# Changes to a nanobody against a Chloroflexia monooxygenase

The starting design is a nanobody (VHH) modelled against antibiotic biosynthesis monooxygenase from a Chloroflexia bacterium. Its CDR3 lies between a target helix and the neighbouring strands, with CDR1 and CDR2 alongside.

Target sequence: MYVRIVRGQPQPEQAEELARRWKEYAAPRLNSAPGFRHGYLSVERTTNRVAGVTVWDNKPGEAVDQTMREFGQQVQDIIAVPPVIEDYEVLAEA

Starting nanobody: QVQLVETGGGLVQPGGSLRLSCTASGFTLSDYTTTWYRQAPGKQRELVAVISVKGGRTNYTDSVRGRFTISRDNTKNMVYLQMNSLKPEDTAVYYCNVPFNPSWGQGTQVTVSS

Computed backbone of the complex, before any changes:
């Protein structure tokens, strides 16, 4: 089982718009992807930094990566700090 | 499978210059905002410079502003980082990437020492 963390920063006051586009474009495609469990797009309000957290049965494959790169193109007008992806193997679950 | 390829690193003296190049296989780099990052030994990878799809907007981390220039040639599907007035603090492995791509290239080593 894997956790994917995506950290980035939208332009000022664009966190909600990023979330709206994520829900419209990314969420349905992620929900259709094999092995997808859960996903959240979250914001730290003081810094306007965002984190996307998704949980997977197996490490996400190229089809998921392509979907996320296409999402990046859809939102490039409102991104200040480009997102970086990190994948972690789950060692323990509560 | 997508792959980023970084070239142009090397050993230079302080005050020297290098030009890094970024290419990609498996996708068209000119469709993406592209970012140069660097990672020094024992440090986290940090953003250096960002260029928009069309090349009209750029941004830089404060420590390189005025010394480094990011540019692109979309007819060649290439992104560049011109590094001038190099300092020992610029010593790192340099990487390019696009948003939401989890695959990193091997990077290109830049070493600034006398």
């Amino acid at each position: 089982m894997y956790v994917r963390i995506v950290r980035g920063q939208p332009q000022p006051e664009q966190a909600e718009e990023l979330a709206r586009r994520w829900k419209e474009y990314a969420a349905p495609r992620l929900n259709s992807a094999p092995g997808f469990r859960h996903g959240y797009l979250s914001v730290e309000r003081t810094t306007n930094r965002v984190a996307g957290v998704t949980v997977w049965d197996n490490k996400p494959g190229e089809a998921v990566d392509q979907t996320m790169r296409e999402f990046g193109q859809q939102v490039q007008d409102i991104i200040a700090v480009p997102p970086v992806i990190e994948d972690y193997e789950v060692l323990a679950e509560a | 499978q997508v792959q980023l390829v970084e070239t142009g690193g090397g050993l230079v003296q302080p005050g020297g210059s290098l030009r890094l190049s970024c290419t990609a296989s498996g996708f068209t780099l000119s469709d993406y905002t592209t970012t140069w990052y660097r990672q020094a030994p024992g440090k986290q990878r940090e953003l250096v410079a960002v260029i928009s799809v069309k090349g009209g907007r750029t941004n830089y981390t404060d420590s390189v502003r005025g010394r480094f220039t990011i540019s692109r040639d979309n007819t060649k599907n290439m992104v560049y980082l011109q590094m001038n007035s190099l300092k020992p603090e610029d010593t790192a492995v340099y990487y390019c990437n696009v948003p939401f791509n989890p695959s990193w290239g091997q990077g290109t080593q830049v070493t600034v020492s006398s």

Numbering runs sequentially along each chain and follows no antibody scheme. In CDR3, Phe100 sits among target Val6, Met68, Phe71, Gly72, Pro83 and Ile85. Beside it, Pro99 meets target Pro83, Asn101 hydrogen-bonds to target Arg69, and Pro102 rests on target Asp65 and Ile85.

In CDR1, Asp31 makes a backbone hydrogen bond with target Gln73, Tyr32 lies against target Arg69 and Gln73, and Thr33 hydrogen-bonds to target Gln76. Val50 in CDR2 touches target Pro82, while framework residues Val2 and Tyr37 reach target Arg69 and Val84, respectively.

All structures and all rises or falls in binding are computed predictions, unconfirmed by experiment. Each round is compared with the parent, the best design up to that point.

## Round 1: T35N

With T35N, computed binding goes down. Thr35 in CDR1 only grazes target Pro82, and the asparagine variant cannot be placed reliably on the target. A more polar amide may suit the nonpolar proline ring less well, though so faint a contact explains little.

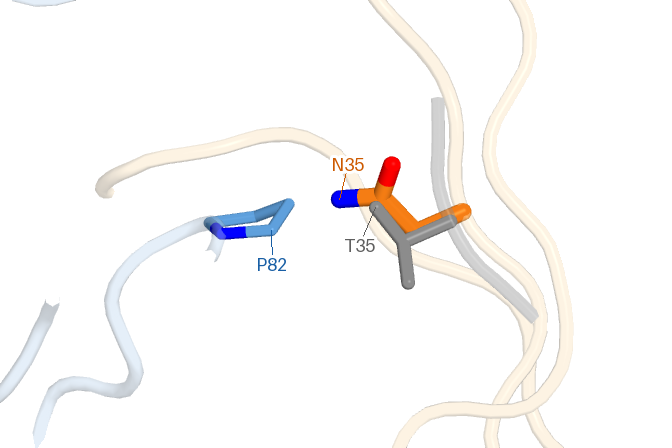
T35N beside target Pro82, with the old side chain in gray, the new one in orange and the target in blue. These views use one predicted model apiece and draw its polar contacts as dashes; only those that persist from model to model count as bonds in the text.

## Round 2: N101R/P102M

N101R/P102M is expected to hurt binding. In the parent, Asn101 hydrogen-bonds to target Arg69 and Pro102 sits on target Asp65 and Ile85. The variant's contacts are uncertain. Placing one arginine beside another could cause repulsion, and losing proline could loosen CDR3, but the two effects cannot be separated.

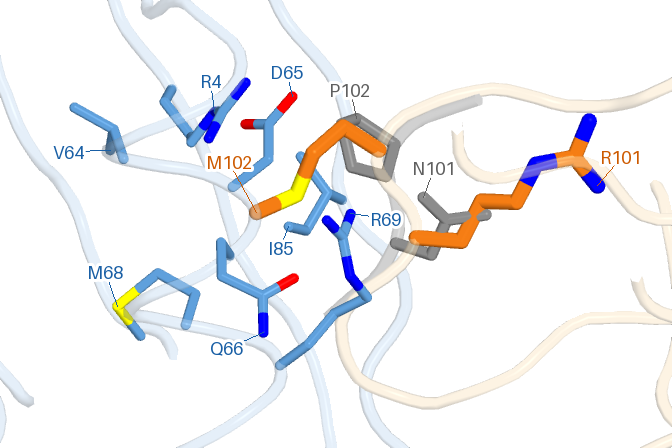
N101R/P102M laid onto the parent's pose, with target Arg4, Asp65, Arg69 and Ile85 among the residues drawn.

## Round 3: F100W/P102I

The F100W/P102I variant is a poorer predicted binder. It has no dependable pose to compare with the parent's. Tryptophan may be too bulky for the space Phe100 fills near target Val6, Met68 and Phe71, or the loss may come from replacing the binder's Pro102.

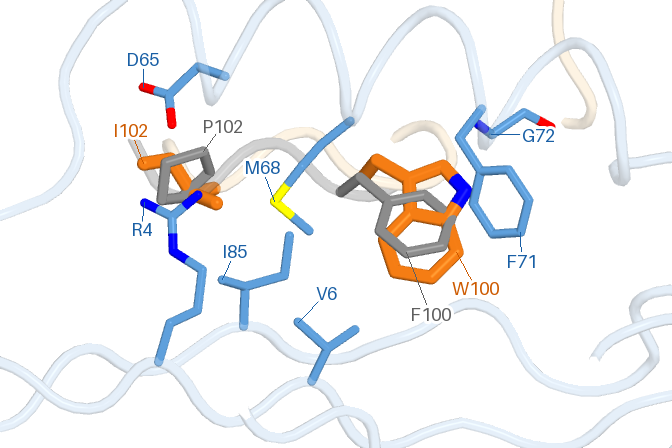
F100W/P102I with target Arg4, Val6, Asp65, Met68, Phe71, Gly72 and Ile85.

## Round 4: P102Y

P102Y alone lowers computed binding. The compact ring that lies against target Asp65 and Ile85 gives way to a large aromatic group, and the nanobody's placement becomes uncertain. Crowding is one possible cause, and loss of proline's restraint on the backbone is another.

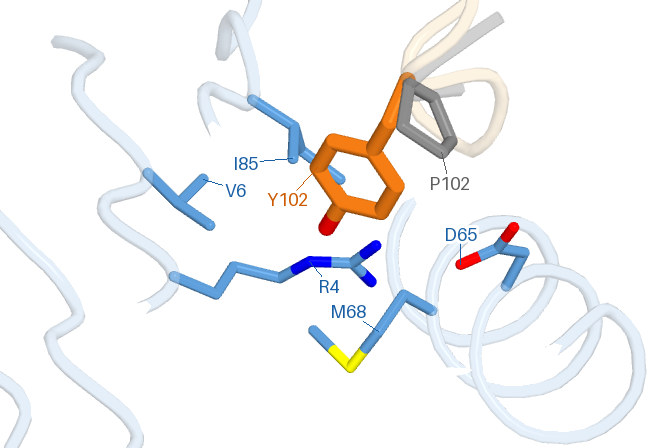
P102Y overlaid on the parent's pose, near target Arg4, Val6, Asp65, Met68 and Ile85.

## Round 5: P102L

Computed binding falls with P102L. Leucine could in principle keep a nonpolar contact with target Ile85, but no reliable arrangement emerges. Together with the tyrosine result, this suggests that proline's shape or stiffness matters more here than hydrophobicity alone.

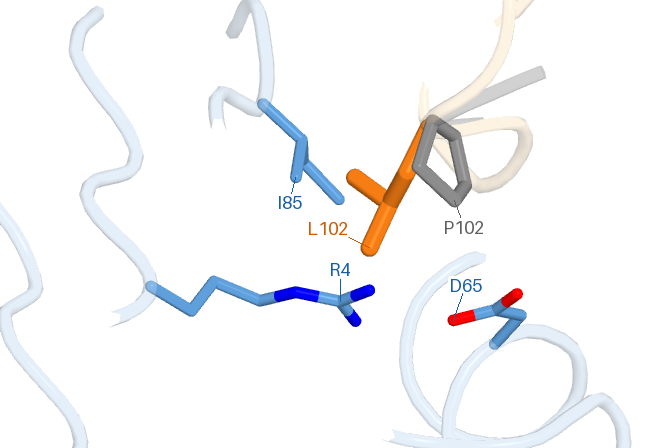
P102L laid onto the parent's pose, beside target Arg4, Asp65 and Ile85.

## Round 6: Y32S/P102E

Combining Y32S with P102E gives a poorer predicted binder. Serine removes the CDR1 ring that lies on target Arg69 and Gln73, while glutamate brings a negative charge to a position next to target Asp65. Repulsion is plausible, but the new contacts are unresolved and neither change is tested alone.

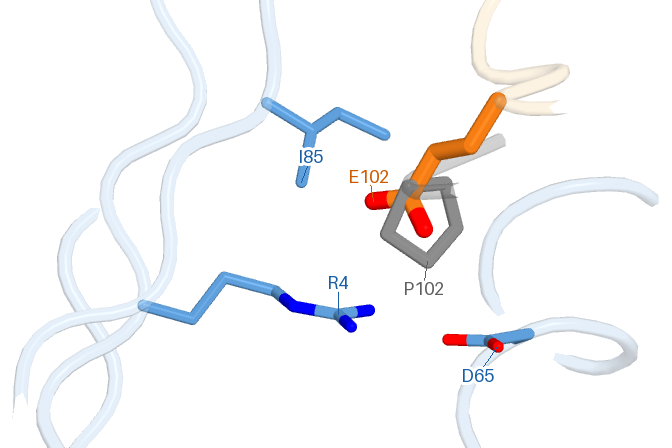
The P102E change with target Arg4, Asp65 and Ile85.

## Round 7: T35M/P102E

T35M/P102E is expected to hurt. Methionine lengthens a side chain that just brushes target Pro82, and glutamate again displaces the proline resting on target Asp65 and Ile85. The variant has no trustworthy pose. Sharing P102E with the previous round makes that change a suspect, although T35M may also contribute.

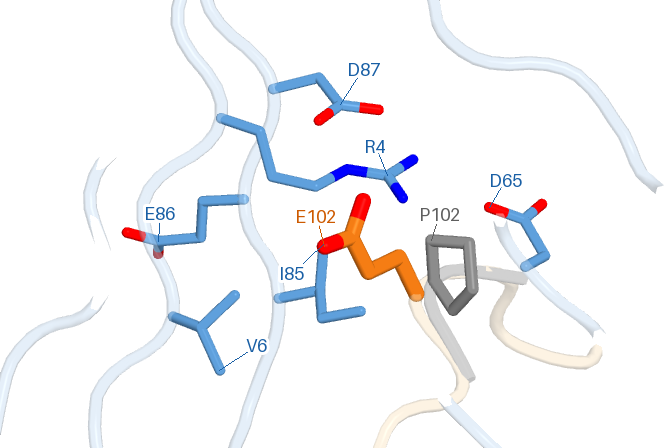
P102E overlaid on the parent's pose, with target Arg4, Val6, Asp65, Ile85, Glu86 and Asp87.

## Round 8: Y32F

Y32F leaves computed binding about the same. Phenylalanine lies against target Arg69 and Gln73 just as tyrosine does, so the hydroxyl appears to add little. The change is not kept, and the starting design remains the parent.

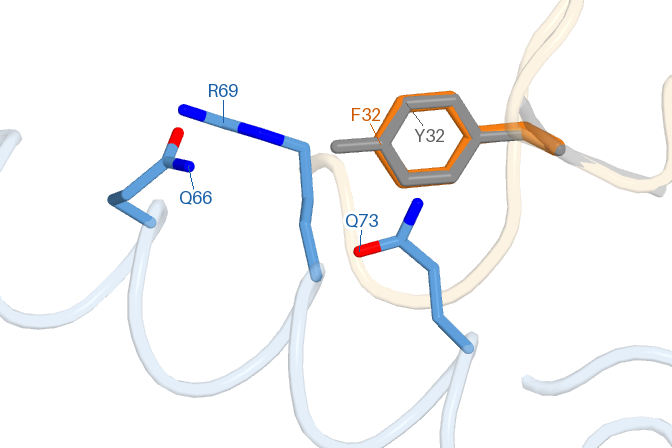
Y32F beside target Gln66, Arg69 and Gln73.

## Round 9: D31Q/V53L

With D31Q/V53L, computed binding goes down. The parent's Asp31 has a backbone hydrogen bond with target Gln73, and Val53 in CDR2 only just reaches target Gln76. Both replacements are longer, but with the variant's position uncertain, the contacts do not explain the loss.

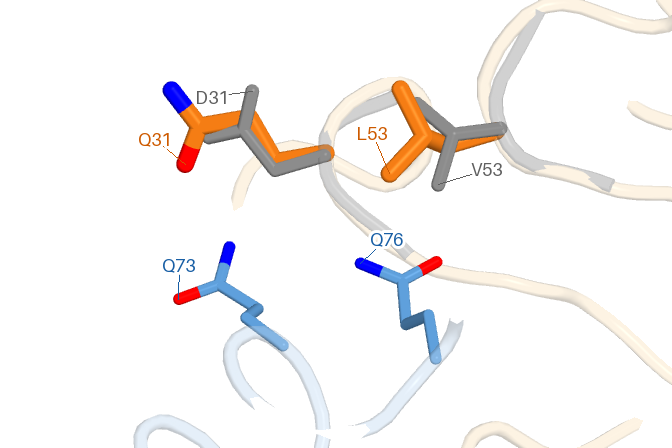
D31Q/V53L with target Gln73 and Gln76.

## Round 10: D31K/Y32S

D31K/Y32S is a better predicted binder and becomes the parent. Lys31 only skims target Gln73, where Asp31 had a backbone hydrogen bond, and Ser32 keeps no consistent contact in place of tyrosine's packing on target Arg69 and Gln73.

These thinner contacts do not account for the gain. A smaller residue or a reversed charge might let CDR1 settle differently, but neither change can take the credit alone. An aromatic ring at binder position 32 is evidently dispensable in this combination.

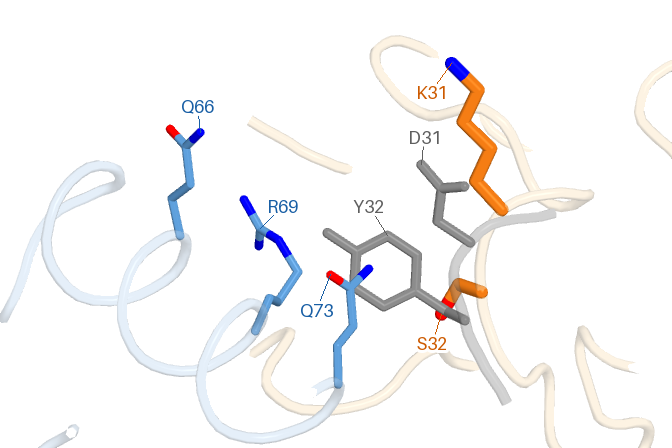
D31K/Y32S with target Gln66, Arg69 and Gln73.

## Round 11: F100L/P102F

Computed binding drops sharply with F100L/P102F. In the parent, Phe100 spans from target Met68 and Phe71 on the helix to Val6 and Ile85 on the strands, and Pro102 still meets target Asp65 and Ile85. The variant cannot be positioned reliably. Leucine may fit the pocket poorly, and phenylalanine at 102 resembles the tyrosine that was unfavorable alone.

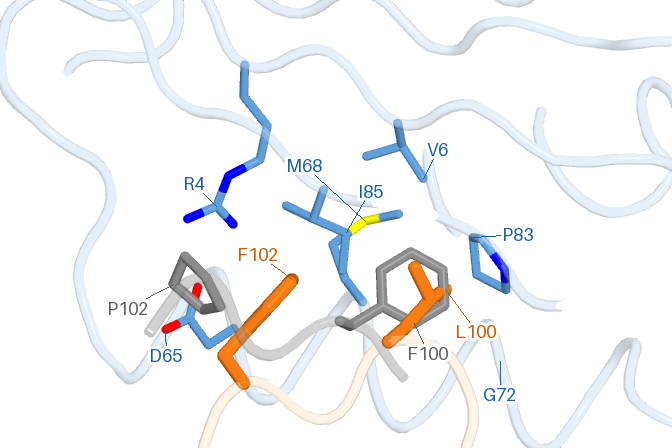
F100L/P102F among target Arg4, Val6, Asp65, Met68, Gly72, Pro83 and Ile85.

## Round 12: T35K/F100Y

T35K/F100Y makes a much poorer predicted binder. Lysine puts a charge where Thr35 lightly touches target Pro82, and tyrosine adds a hydroxyl to the largely nonpolar surroundings of binder Phe100. Burying either group without a partner would be costly, though no dependable pose is available to confirm that reading.

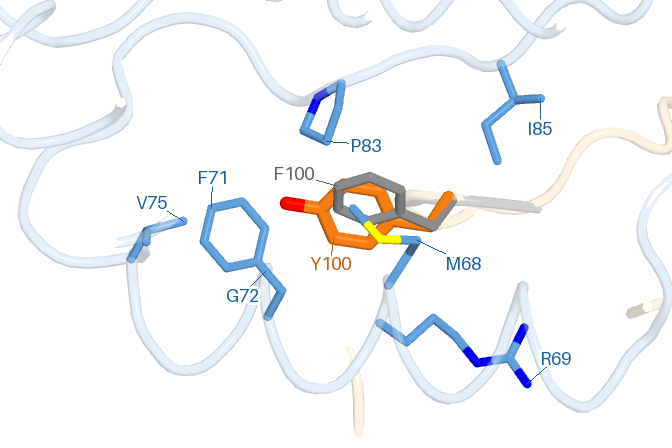
F100Y laid onto the parent's pose, with target Met68, Arg69, Phe71, Gly72, Val75, Pro83 and Ile85.

## Round 13: K54T/P102I

The pair K54T/P102I is expected to hurt. Lys54 in CDR2 has no lasting contact with the target, whereas Pro102 rests against target Asp65 and Ile85. Where the replacements sit is unclear. Earlier rounds point to the lost proline as the likelier cause, without clearing K54T.

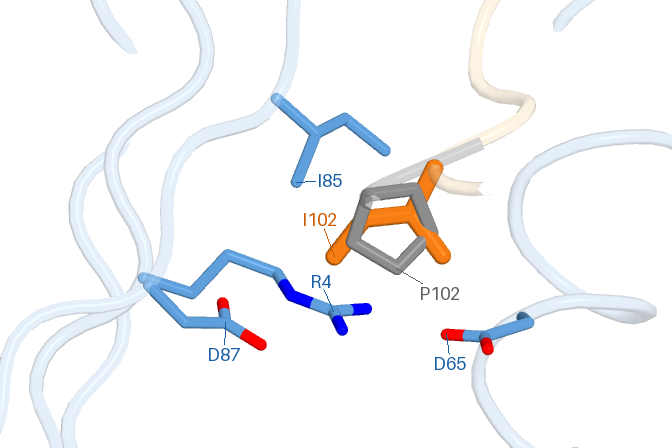
The P102I change beside target Arg4, Asp65, Ile85 and Asp87.

## Round 14: S52W/P99M

With S52W/P99M, computed binding goes up by a large margin, and both changes are carried forward. Ser52 in CDR2 makes no consistent contact, but Trp52 covers target Ile79, Ala80 and Pro82. In CDR3, Pro99 meets only target Pro83, while Met99 keeps that contact and extends to target Gly72, Gln76, Ile79 and Pro82. Binder Phe100 also gains target Val75, and binder Pro102 gains target Arg4.

A broad ring and a flexible nonpolar chain plausibly help by burying this hydrophobic target loop. How the gain divides between them is unknown.

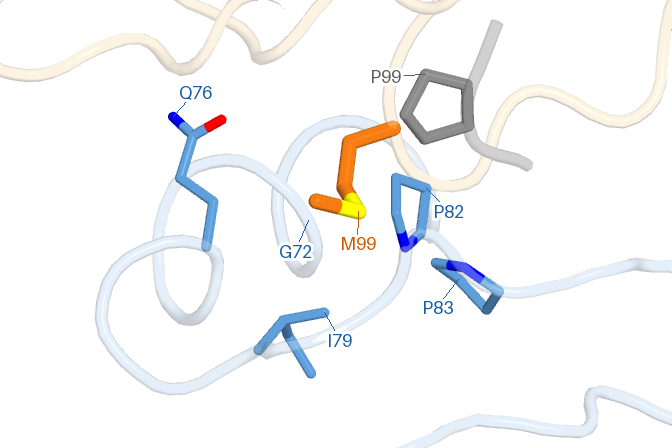
The P99M change with target Gly72, Gln76, Ile79, Pro82 and Pro83.

## Round 15: F100M

F100M is expected to help, and it joins the parent. Met100 retains phenylalanine's contacts with target Val6, Met68, Gly72, Pro83 and Ile85, but gives up Phe71 and Val75. Since it reaches no new residue, the benefit may lie in fit: an unbranched, flexible chain can adapt to a pocket more readily than a rigid ring.

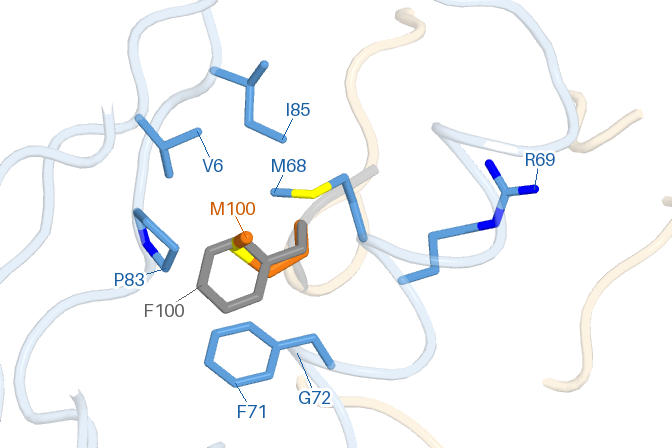
F100M among target Val6, Met68, Arg69, Phe71, Gly72, Pro83 and Ile85.

## Round 16: M99D/P102H

M99D/P102H sends computed binding far down. Asp99 keeps target Pro83 and forms a backbone hydrogen bond with target Arg69, but loses methionine's contacts with Gly72, Gln76, Ile79 and Pro82. His102 stays on target Ile85 and trades Arg4 and Asp65 for Asp87.

The effects spread. Binder Lys31 and Thr33 lose their backbone hydrogen bonds with target Gln76, and binder Val2 leaves target Arg69. New contacts from binder Leu47, Trp52 and Val53 to target Val81, Gln76 and Gln73, respectively, do not compensate. The nanobody appears to shift, perhaps because a short, charged residue suits the nonpolar loop badly, because proline is lost, or both.

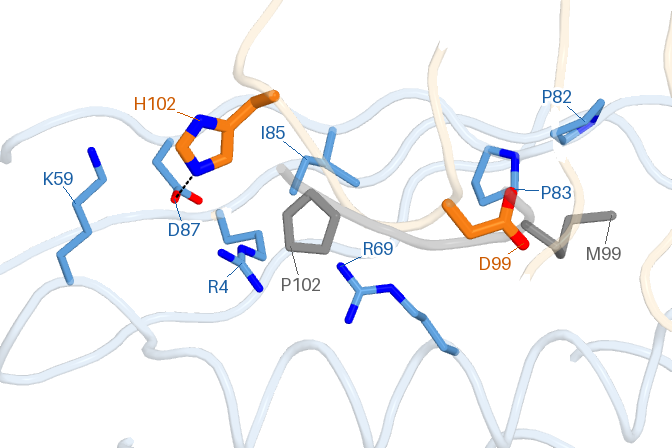
M99D/P102H with target Arg4, Lys59, Arg69, Pro82, Pro83, Ile85 and Asp87.

## Round 17: T35D

T35D yields a poorer predicted binder. Asp35 presses against target Pro82, which threonine only grazed, and binder Met99 loses its own contact with that proline. A carboxylate thus takes the place of a nonpolar partner, probably paying to shed water with little in return.

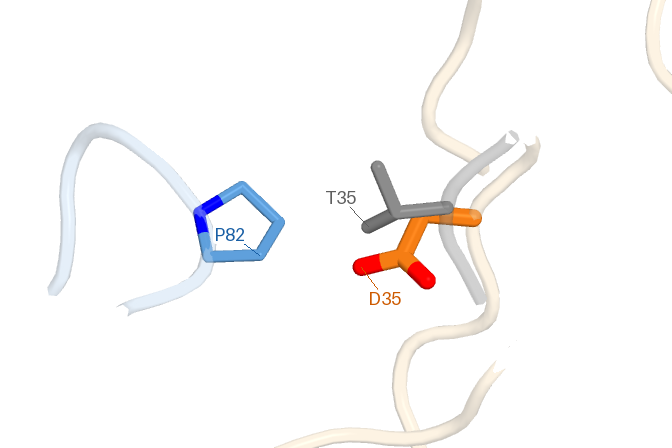
T35D next to target Pro82.

## Round 18: T33S/V50E

T33S/V50E is expected to hurt considerably. Ser33 preserves threonine's hydrogen bonding with target Gln76, and Glu50 touches target Pro82 as valine did. Binder Thr35 now packs against that proline too, but binder Trp52 leaves target Ile79, Ala80 and Pro82 for Gln76. The charge at position 50 is the likelier source of the disruption, although it is not tested alone.

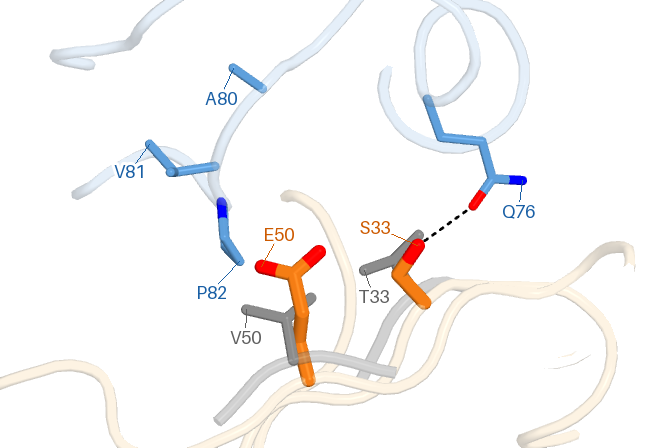
T33S/V50E with target Gln76, Ala80, Val81 and Pro82.

## The resulting design: D31K/Y32S/S52W/P99M/F100M

The best design combines the changes from rounds 10, 14 and 15. It is a far better predicted binder than the start, and its interface is modelled with confidence.

Final nanobody: QVQLVETGGGLVQPGGSLRLSCTASGFTLSKSTTTWYRQAPGKQRELVAVIWVKGGRTNYTDSVRGRFTISRDNTKNMVYLQMNSLKPEDTAVYYCNVMMNPSWGQGTQVTVSS

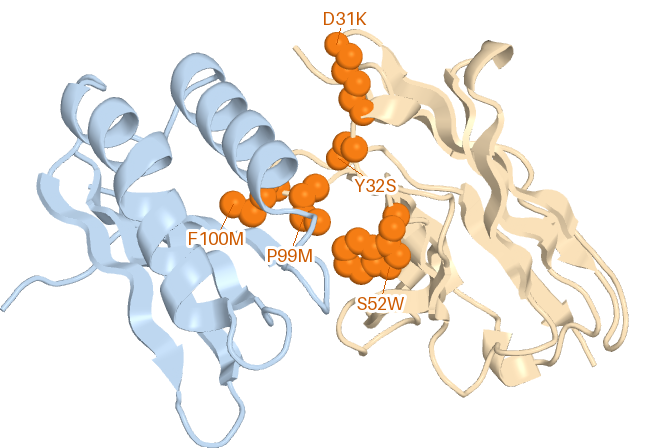
The whole final complex, with the target in pale blue, the binder in pale orange and the side chains that differ from the start as orange spheres.

## What the predictions favor against this target

The predictions favor nonpolar coverage of two adjoining target surfaces. Binder Val50, Trp52 and Met99 cover the target loop from Ile79 to Pro83, with the large aromatic at 52 and the long, flexible chain at 99 supported as a pair. Binder position 100 fills the pocket around target Val6, Met68 and Ile85, where methionine is preferred to phenylalanine. Tryptophan, leucine and tyrosine there appear only in unfavorable double changes.

Polar contacts border this core. Binder Lys31 and Thr33 hydrogen-bond with target Gln76, and binder Asn101 with target Arg69, which also lies against binder Val2 and Phe27. Binder position 32 can be small, at least alongside Lys31.

Proline is favored at binder position 102, against target Arg4, Asp65 and Ile85: every variant that replaces it, alone or with another change, is a poorer predicted binder. The predictions also favor keeping the small, uncharged Thr35 and Val50 on the binder, and avoiding charged or strongly polar side chains facing target Pro82.